The starting design is an antibody Fv modelled against a bacterial protein, the regulator of nucleoside diphosphate kinase. Its heavy CDR2 rests on a hydrophobic patch, while the other heavy CDRs and the light chain hold two neighboring target loops.

Target sequence: MNERPPITVTTHDYERLEQMLRNAKYRNIPGMADLQRELDRANVVEPEELPEDVITINSTARFIDDCTNDQYEITLVYPDKADGVSKISVLAPVGSALLGLSAGQSIPWQVPGRQKLQLRVLDVKAPKLI

Starting design: VH: EVQLVESGAEVKKPGSSVKVSCKASGGSISNYVTSWVRQAPGQGLEWMGRISPLFGLTRYAQKFQGRVTITADESTSTAYMELSSLRSEDTAVYYCARLAYLGGKSYMAYWGQGTTVTVSS VL: QSALTQPASVSGSLGQSVTISCTGTSSDIDIFAYVSWYQQHPGKAPNLMIYDTNRASGVSNRFSGSKSGNTASLTISGLQAEDEADYYCSSSLAKVGDVFGGGTKLTVL

Modelled complex:
Amino acid sequence: MNERPPITVTTHDYERLEQMLRNAKYRNIPGMADLQRELDRANVVEPEELPEDVITINSTARFIDDCTNDQYEITLVYPDKADGVSKISVLAPVGSALLGLSAGQSIPWQVPGRQKLQLRVLDVKAPKLI
Amino acid sequence: EVQLVESGAEVKKPGSSVKVSCKASGGSISNYVTSWVRQAPGQGLEWMGRISPLFGLTRYAQKFQGRVTITADESTSTAYMELSSLRSEDTAVYYCARLAYLGGKSYMAYWGQGTTVTVSS
Amino acid sequence: QSALTQPASVSGSLGQSVTISCTGTSSDIDIFAYVSWYQQHPGKAPNLMIYDTNRASGVSNRFSGSKSGNTASLTISGLQAEDEADYYCSSSLAKVGDVFGGGTKLTVL
């Protein structure tokens, strides 16, 4: 696994994610053990302290796949708000991998049986409603 | 080895839509980047767009934005390209191509046989 | 739209070498970071020959690719009759996506 900075989440988001991960419904999703590990070392902050340049819940990120040179824009959300197009669940494998990244950081997307991608964050728009 | 088999030739009227399929035999289609490329009679290759395994995100060439829709169905290992509001200049052979990771980047390594779409009144 | 420019045609005799150029019109840094070359015989799908400057699997060592500045080149040595085909360069550009050159028809005399 890549060494990555601790993720930053609000107190509310930390508590909600912890509660969701205790639910058997979500424990079977691939990568949830890794997400739990990231939560265990998370920076938990009040909404006013949330960094503008770090991907967290309700952030909008532009990123590029350096393997194809394709750029994308997505908003990281909880599963009930996901549309699979531009709003991507934080519990989805790619959503959990992007959580906590900031502009300029890269992470390989290397899942067995899938094409290798190399994702690099271009910029982050912080959540609007606090 | 990967084989990509496309749907059969189609004849369409102007203003209608066409949906070409691309079925993969050597693995799930939705786990790989799939591009669509067309070639009008006597003309060169023209990239239309592609769909990423990154939760199905798509990227379209500007020329086709608003008329093309690329999708994938993992249960049937099939990708689709739908082109709407057809005109005579959309007459072409339509290829699907799967990218392969080579030398740190991805390139169109596997190609379907092509689907001829003819748009005429 | 940015274009990659190729000669419309080139020709060579059996056993000779030919070079097909691909020139970018963009001044972007590294326009050929994602360069690739495709061979297409009449009625057939394109076939990947060169990615960056490397031969694709199963491609004869008579084919080689190079790049410098805003030009990429495909060189075919020891021309054979079956090399007669159309050849396309391609690259991926961040702002536009994939682009193809206009294609070069190689005639073997």

Numbering runs sequentially along each chain, without an antibody scheme. Binder residues are marked heavy or light, and all others belong to the target.

Heavy Leu54, Phe55 and Leu57 cover the patch, which includes target Phe63, Tyr72, Val94, Trp109 and Leu117. Heavy Ser106 and light Tyr34 and Ser92 hydrogen-bond to the target loop from Asp66 to Asn69. Heavy Arg50 and Arg59 form salt bridges with target Asp70, and heavy residues 31 to 33 meet the loop carrying Arg114 and Gln115.

Every structure and change in binding here is computed, not measured. Each mutant is compared with the parent sequence, the best design up to that point.

Q: Would a mutant with asparagine in place of heavy Gly104 and arginine in place of heavy Lys105 bind more weakly or more strongly?

A: Far more weakly, by prediction. Both original residues only graze the target near Cys67, yet the mutant has no reliable pose. Glycine may permit a loop shape that asparagine disfavors, though the two mutations are not separated.

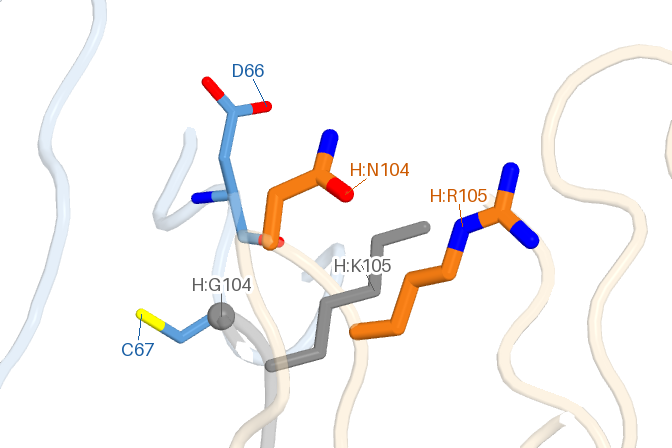
Heavy Asn104 and Arg105 overlaid near target Asp66 and Cys67, with old side chains gray, new ones orange and target residues blue. Dashes in these pictures mark polar contacts in a single prediction; the description keeps to bonds found in a majority of the models.

Q: How does the binder fare with leucine in place of heavy Phe55, tyrosine in place of heavy Gly104 and methionine in place of heavy Ser106?

A: It probably falls far below the parent sequence. Heavy Phe55 originally touches Ile88 and Val94, and heavy Ser106 hydrogen-bonds to Cys67 and Gln115. The mutant cannot be placed with confidence, and no single mutation can be blamed.

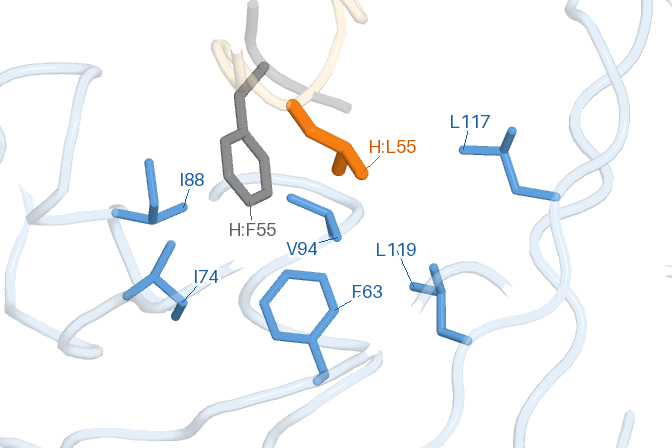
Leucine in place of heavy Phe55, overlaid near target Ile88 and Val94.

Q: True or false: tryptophan in place of heavy Val33 would improve binding?

A: False, predicted binding is much worse. The valine lies against Gln115 and bonds to it through its backbone. No convincing complex emerges with tryptophan, whose double ring is plausibly too large here.

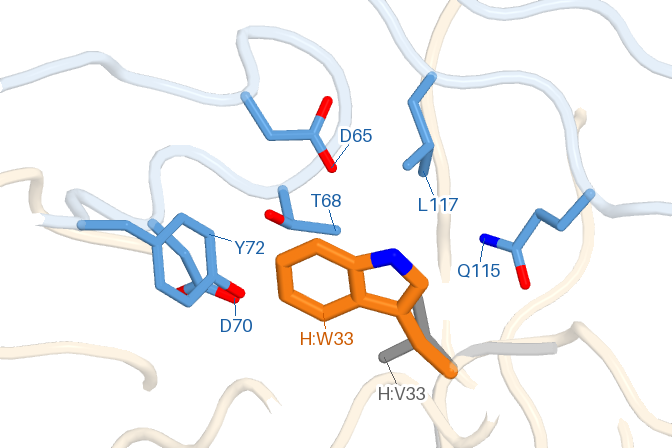
Tryptophan in place of heavy Val33, overlaid near target Thr68 and Gln115.

Q: Would phenylalanine in place of heavy Lys105 disrupt binding?

A: Yes, severe disruption is predicted. The lysine only brushes Asp66 and Cys67, so direct contacts hardly explain why the pose becomes uncertain. A positive charge may suit this acidic stretch better than an aromatic ring.

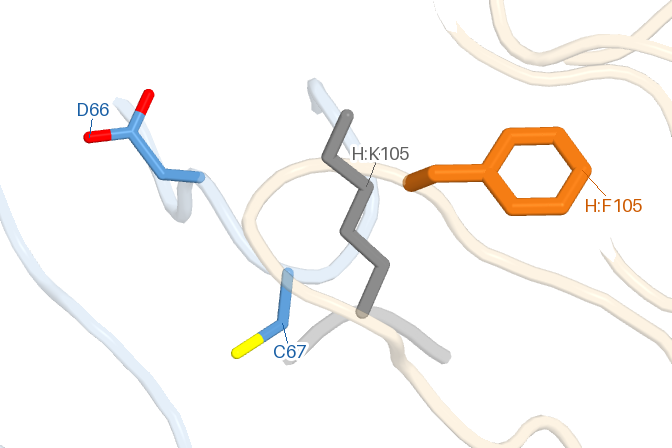
Phenylalanine in place of heavy Lys105, overlaid near target Asp66 and Cys67.

Q: Is binding weaker or stronger with asparagine in place of heavy Gly104 and tyrosine in place of heavy Ser106?

A: Much weaker, the prediction suggests. Both positions lie by Cys67, but without a dependable pose the new contacts are unknown. Glycine is again lost in a poor mutant, which casts suspicion on that mutation without isolating it.

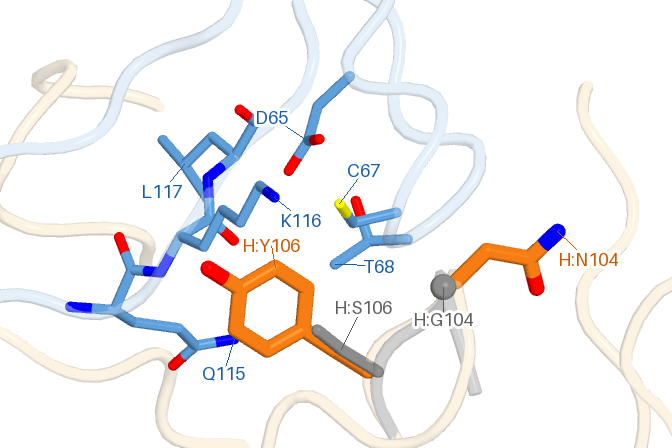
Heavy Asn104 and Tyr106 overlaid near target Cys67, Thr68 and Gln115.

Q: What is the effect of asparagine in place of heavy Tyr32, isoleucine in place of heavy Leu57 and tyrosine in place of light Leu93?

A: The mutant probably underperforms by a wide margin. In the parent sequence, heavy Tyr32 meets Gln115, heavy Leu57 meets Tyr72 and Ile74, and light Leu93 skims Asn69. With three regions changed and no settled pose, the cause stays open.

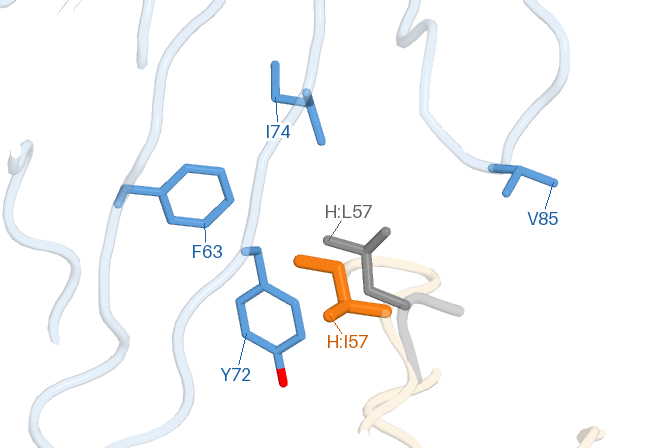
Isoleucine in place of heavy Leu57, overlaid near target Tyr72 and Ile74.

Q: True or false: serine in place of light Tyr34 with glutamine in place of light Ser92 would beat the parent sequence?

A: False, it is expected to bind far worse. Light Tyr34 spans Asp66 to Asn69, and light Ser92 bonds to Thr68 and Asn69. The mutant's placement is uncertain, but serine probably cannot cover the ring's surface, and glutamine may crowd the loop.

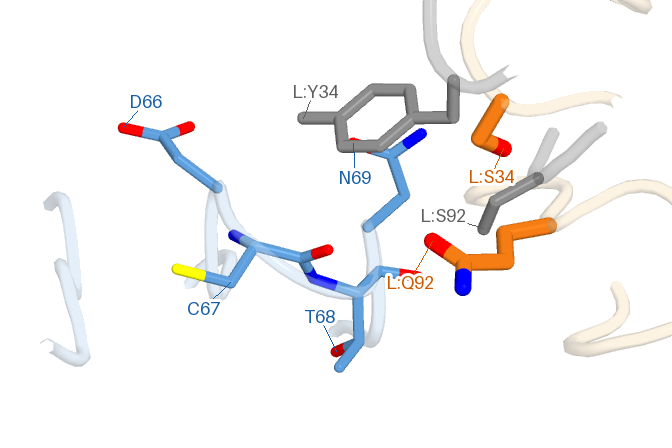
The mutations to light Ser34 and Gln92, beside target Asp66 to Asn69.

Q: Would tyrosine in place of heavy Phe55 disrupt binding?

A: Yes, modelled binding drops sharply. The phenylalanine sits against Ile88 and Val94, and the mutant finds no trustworthy pose. Burying a hydroxyl among these nonpolar side chains may be costly.

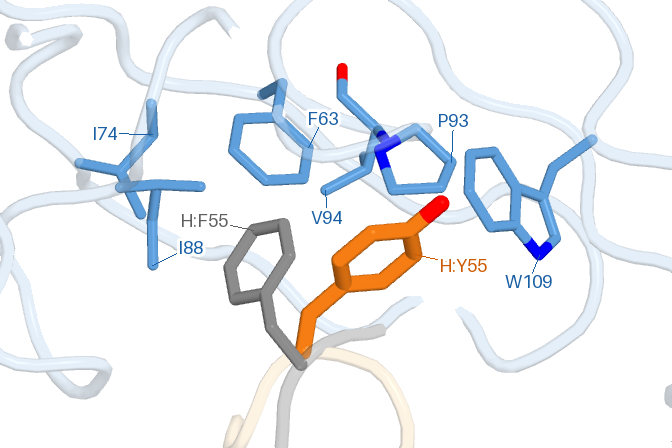
Tyrosine in place of heavy Phe55, overlaid near target Phe63, Ile88 and Val94.

Q: Would aspartate in place of heavy Leu99, tyrosine in place of heavy Ser106 and threonine in place of light Ser92 weaken or strengthen binding?

A: They are predicted to weaken it greatly. Heavy Leu99 lies at the fringe of Thr68 and Gln115, and the other two residues bond to the Cys67 loop. No clear complex results. A partly buried charge at heavy 99 is one possible cause.

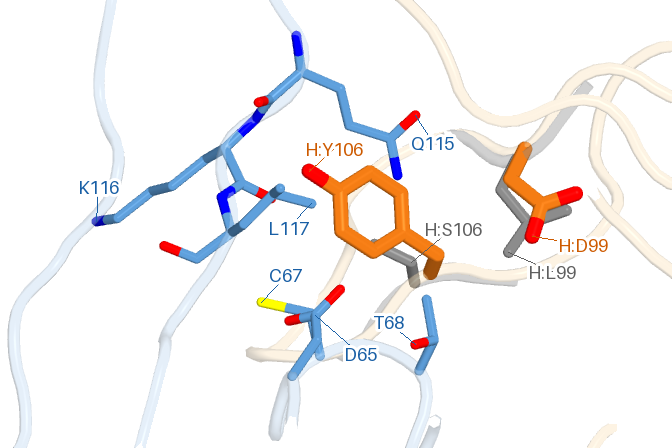
Heavy Asp99 and Tyr106 overlaid near target Cys67, Thr68 and Gln115.

Q: How does tyrosine in place of heavy Leu54 affect the binder?

A: It probably outperforms the parent sequence, and the mutation is carried forward. Leucine contacts Phe63, Val94, Trp109, Leu117 and Leu119, whereas tyrosine lies against Pro93 and Val111 in a shifted pose. Heavy Phe55 leaves Ile88 and gains Pro93, Leu117 and Leu119, while heavy Val33 and Arg59 each lose a hydrogen bond. The benefit may come from how the two rings now share the patch.

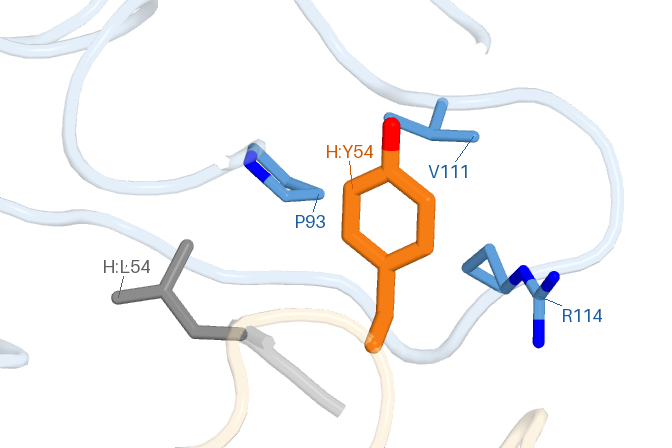
Tyrosine in place of heavy Leu54 near target Pro93, Val111 and Arg114, with the old binder laid onto the new pose.

Q: True or false: serine in place of heavy Tyr32 with valine in place of heavy Phe55 would outperform the parent sequence?

A: False, the two roughly tie in predicted binding. Heavy 32 gives up only a faint touch on Gln115. Valine keeps just Val94 from the ring's broad footprint, but heavy Tyr54 picks up Leu117 and heavy Leu57 picks up Ile88, which may compensate.

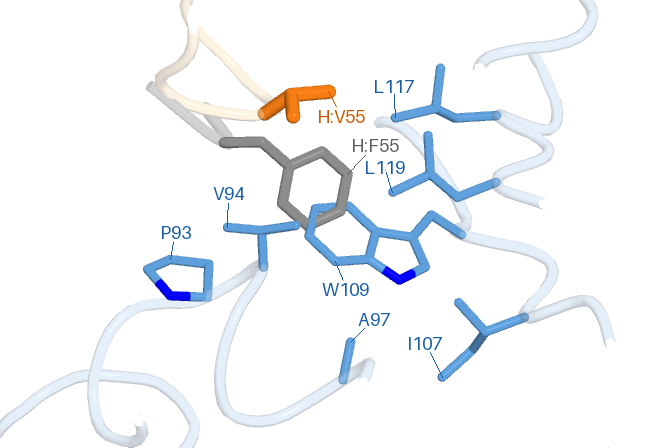
Valine in place of heavy Phe55, beside target Pro93, Val94 and Leu117.

Q: Would aspartate in place of heavy Tyr101 disrupt binding?

A: Yes, computed binding is far worse. The tyrosine rests on Cys67 and Lys116, and the mutant has no well-defined pose. In this parent sequence, a short charged side chain apparently cannot make up for that packing.

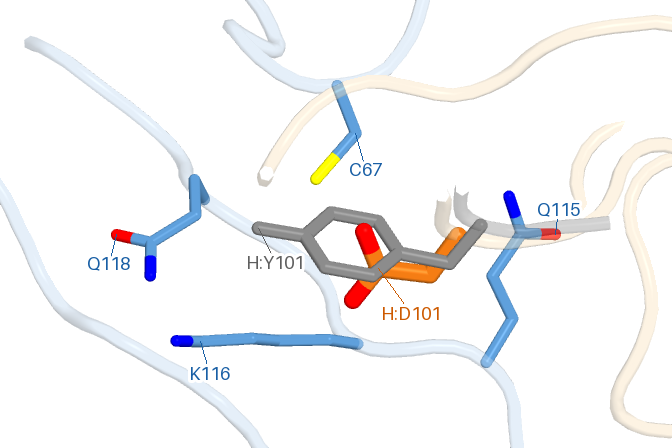
Aspartate in place of heavy Tyr101, beside target Cys67 and Lys116.

Q: Would proline in place of heavy Val33 with tyrosine in place of heavy Ser106 make binding weaker or stronger?

A: Stronger, by prediction, and both mutations join the parent sequence. Proline keeps the contact with Gln115. Tyrosine retains the backbone bond to Cys67, adds packing against Thr68 and Gln115, and trades serine's bond to Gln115 for one to the Lys116 backbone. Either mutation could supply the gain. The earlier poor mutants with heavy Tyr106 therefore probably reflect its companions or its setting.

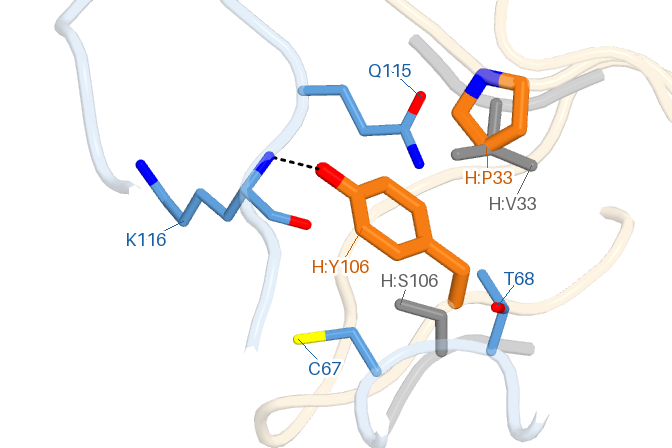
The mutations to heavy Pro33 and Tyr106, beside target Cys67, Thr68, Gln115 and Lys116.

Q: How does a mutant compare when it has arginine in place of heavy Ser30, isoleucine in place of heavy Pro33 and lysine in place of heavy Leu57?

A: It probably does far worse. Heavy Ser30 scarcely reaches Arg114, heavy Pro33 touches Gln115, and heavy Leu57 nestles among Phe63, Tyr72 and Val94. A lysine charge in that hydrophobic spot is a plausible culprit, but there is no credible pose to check.

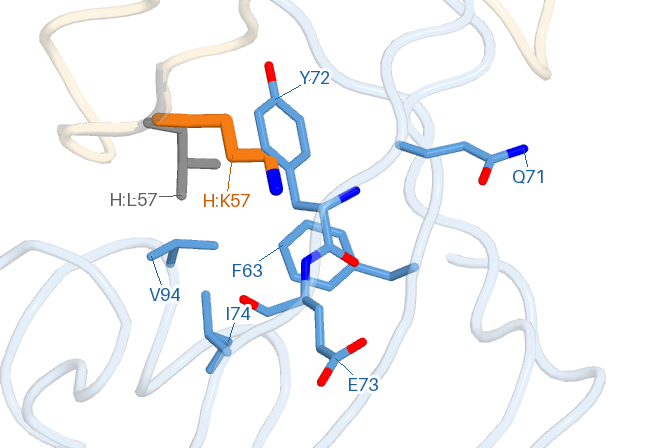
Lysine in place of heavy Leu57, overlaid near target Phe63, Tyr72 and Val94.

Q: True or false: leucine in place of heavy Phe55, on its own, would improve binding?

A: False, expected binding is about equal. Leucine keeps Val94 and Leu117, loses Pro93, Trp109 and Gln115, and adds Tyr72. Heavy Tyr54 meanwhile gains a hydrogen bond to Trp109. The position seems to need a nonpolar side chain, though not necessarily a ring. Phenylalanine stays in the parent sequence.

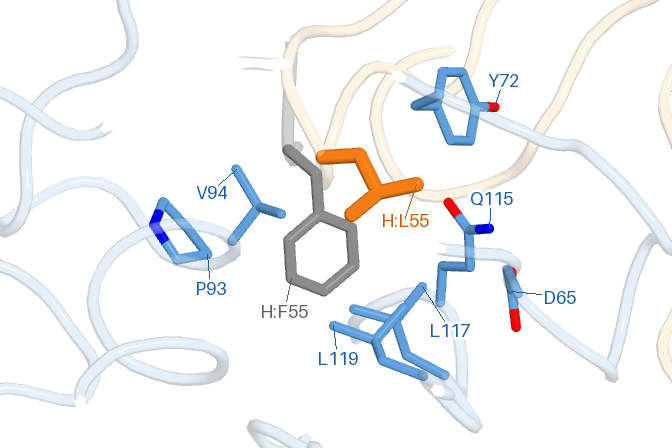
Leucine in place of heavy Phe55, beside target Tyr72, Val94 and Leu117.

Q: Would threonine in place of heavy Asn31 disrupt binding?

A: Yes, predicted binding is weaker. The backbone bond to Gln115 survives, but the hydrogen bond to Arg114 disappears, perhaps because threonine lacks the reach of asparagine's amide.

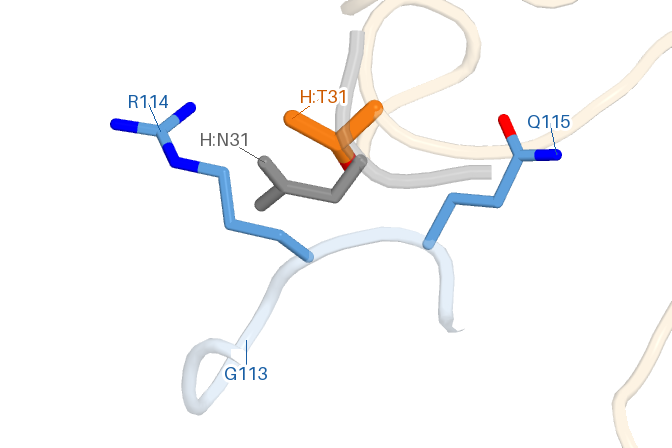
Threonine in place of heavy Asn31, beside target Gly113, Arg114 and Gln115.

Q: Is binding weaker or stronger with leucine in place of heavy Phe55, aspartate in place of heavy Tyr101 and serine in place of heavy Tyr106?

A: Stronger, as modelled, and all three are kept. Leucine now contacts Asp65, Tyr72, Trp109 and Leu119. Heavy 101 exchanges packing against Lys116 for a salt bridge with Arg114, and the restored serine also bonds to Arg114 while holding Cys67. Heavy Asn31 gives up its bond to Gln115 and engages Val111 and Pro112.

Alone, the leucine is neutral, and the aspartate is very harmful in an earlier parent sequence. The combination may work by gathering polar partners around Arg114, but no single mutation earns the credit.

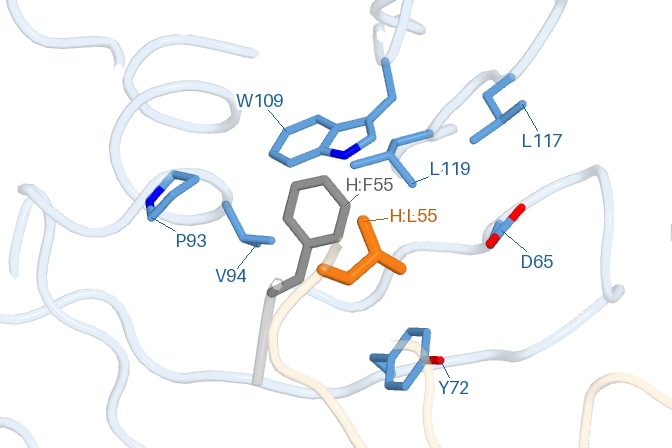
Leucine in place of heavy Phe55, beside target Asp65, Tyr72, Trp109 and Leu119.

This last mutant ranks best in the series, with a confidently modelled interface and far better predicted binding than the starting design. It differs from the start by heavy Pro33, Tyr54, Leu55 and Asp101.

Final design: VH: EVQLVESGAEVKKPGSSVKVSCKASGGSISNYPTSWVRQAPGQGLEWMGRISPYLGLTRYAQKFQGRVTITADESTSTAYMELSSLRSEDTAVYYCARLADLGGKSYMAYWGQGTTVTVSS VL: QSALTQPASVSGSLGQSVTISCTGTSSDIDIFAYVSWYQQHPGKAPNLMIYDTNRASGVSNRFSGSKSGNTASLTISGLQAEDEADYYCSSSLAKVGDVFGGGTKLTVL

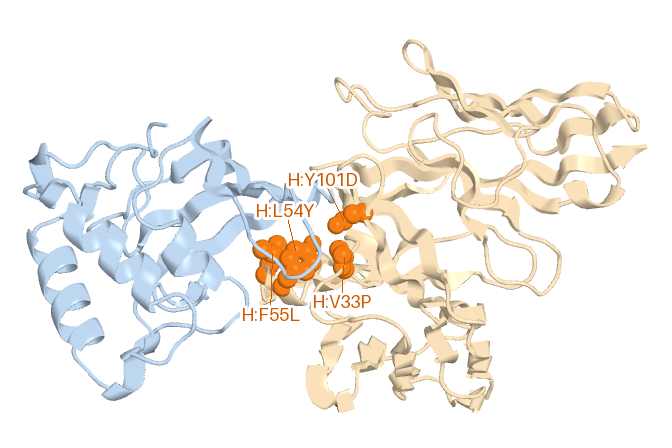
The final complex, with the target pale blue, the binder pale orange and side chains that differ from the start as orange spheres.

For this target, the predictions favor covering the hydrophobic patch with nonpolar side chains at heavy 55 and 57, next to a tyrosine at heavy 54 that both packs and hydrogen-bonds. They favor arginines at heavy 50 and 59 opposite target Asp70, and hydrogen bonds to the Asp66 to Asn69 loop from light Tyr34, light Ser92 and the backbone of heavy 106. The Arg114 loop is best met by asparagine at heavy 31 and, in the final combination, by heavy Asp101 and Ser106. Heavy 33 suits a compact residue such as proline or valine.

The predictions disfavor tryptophan at heavy 33, tyrosine at heavy 55, phenylalanine at heavy 105 and threonine at heavy 31, as well as aspartate at heavy 101 without its accompanying mutations. Replacing heavy Gly104 or the light-chain contacts, or putting a charge at heavy 57, also looks risky, though that evidence comes only from combined mutations.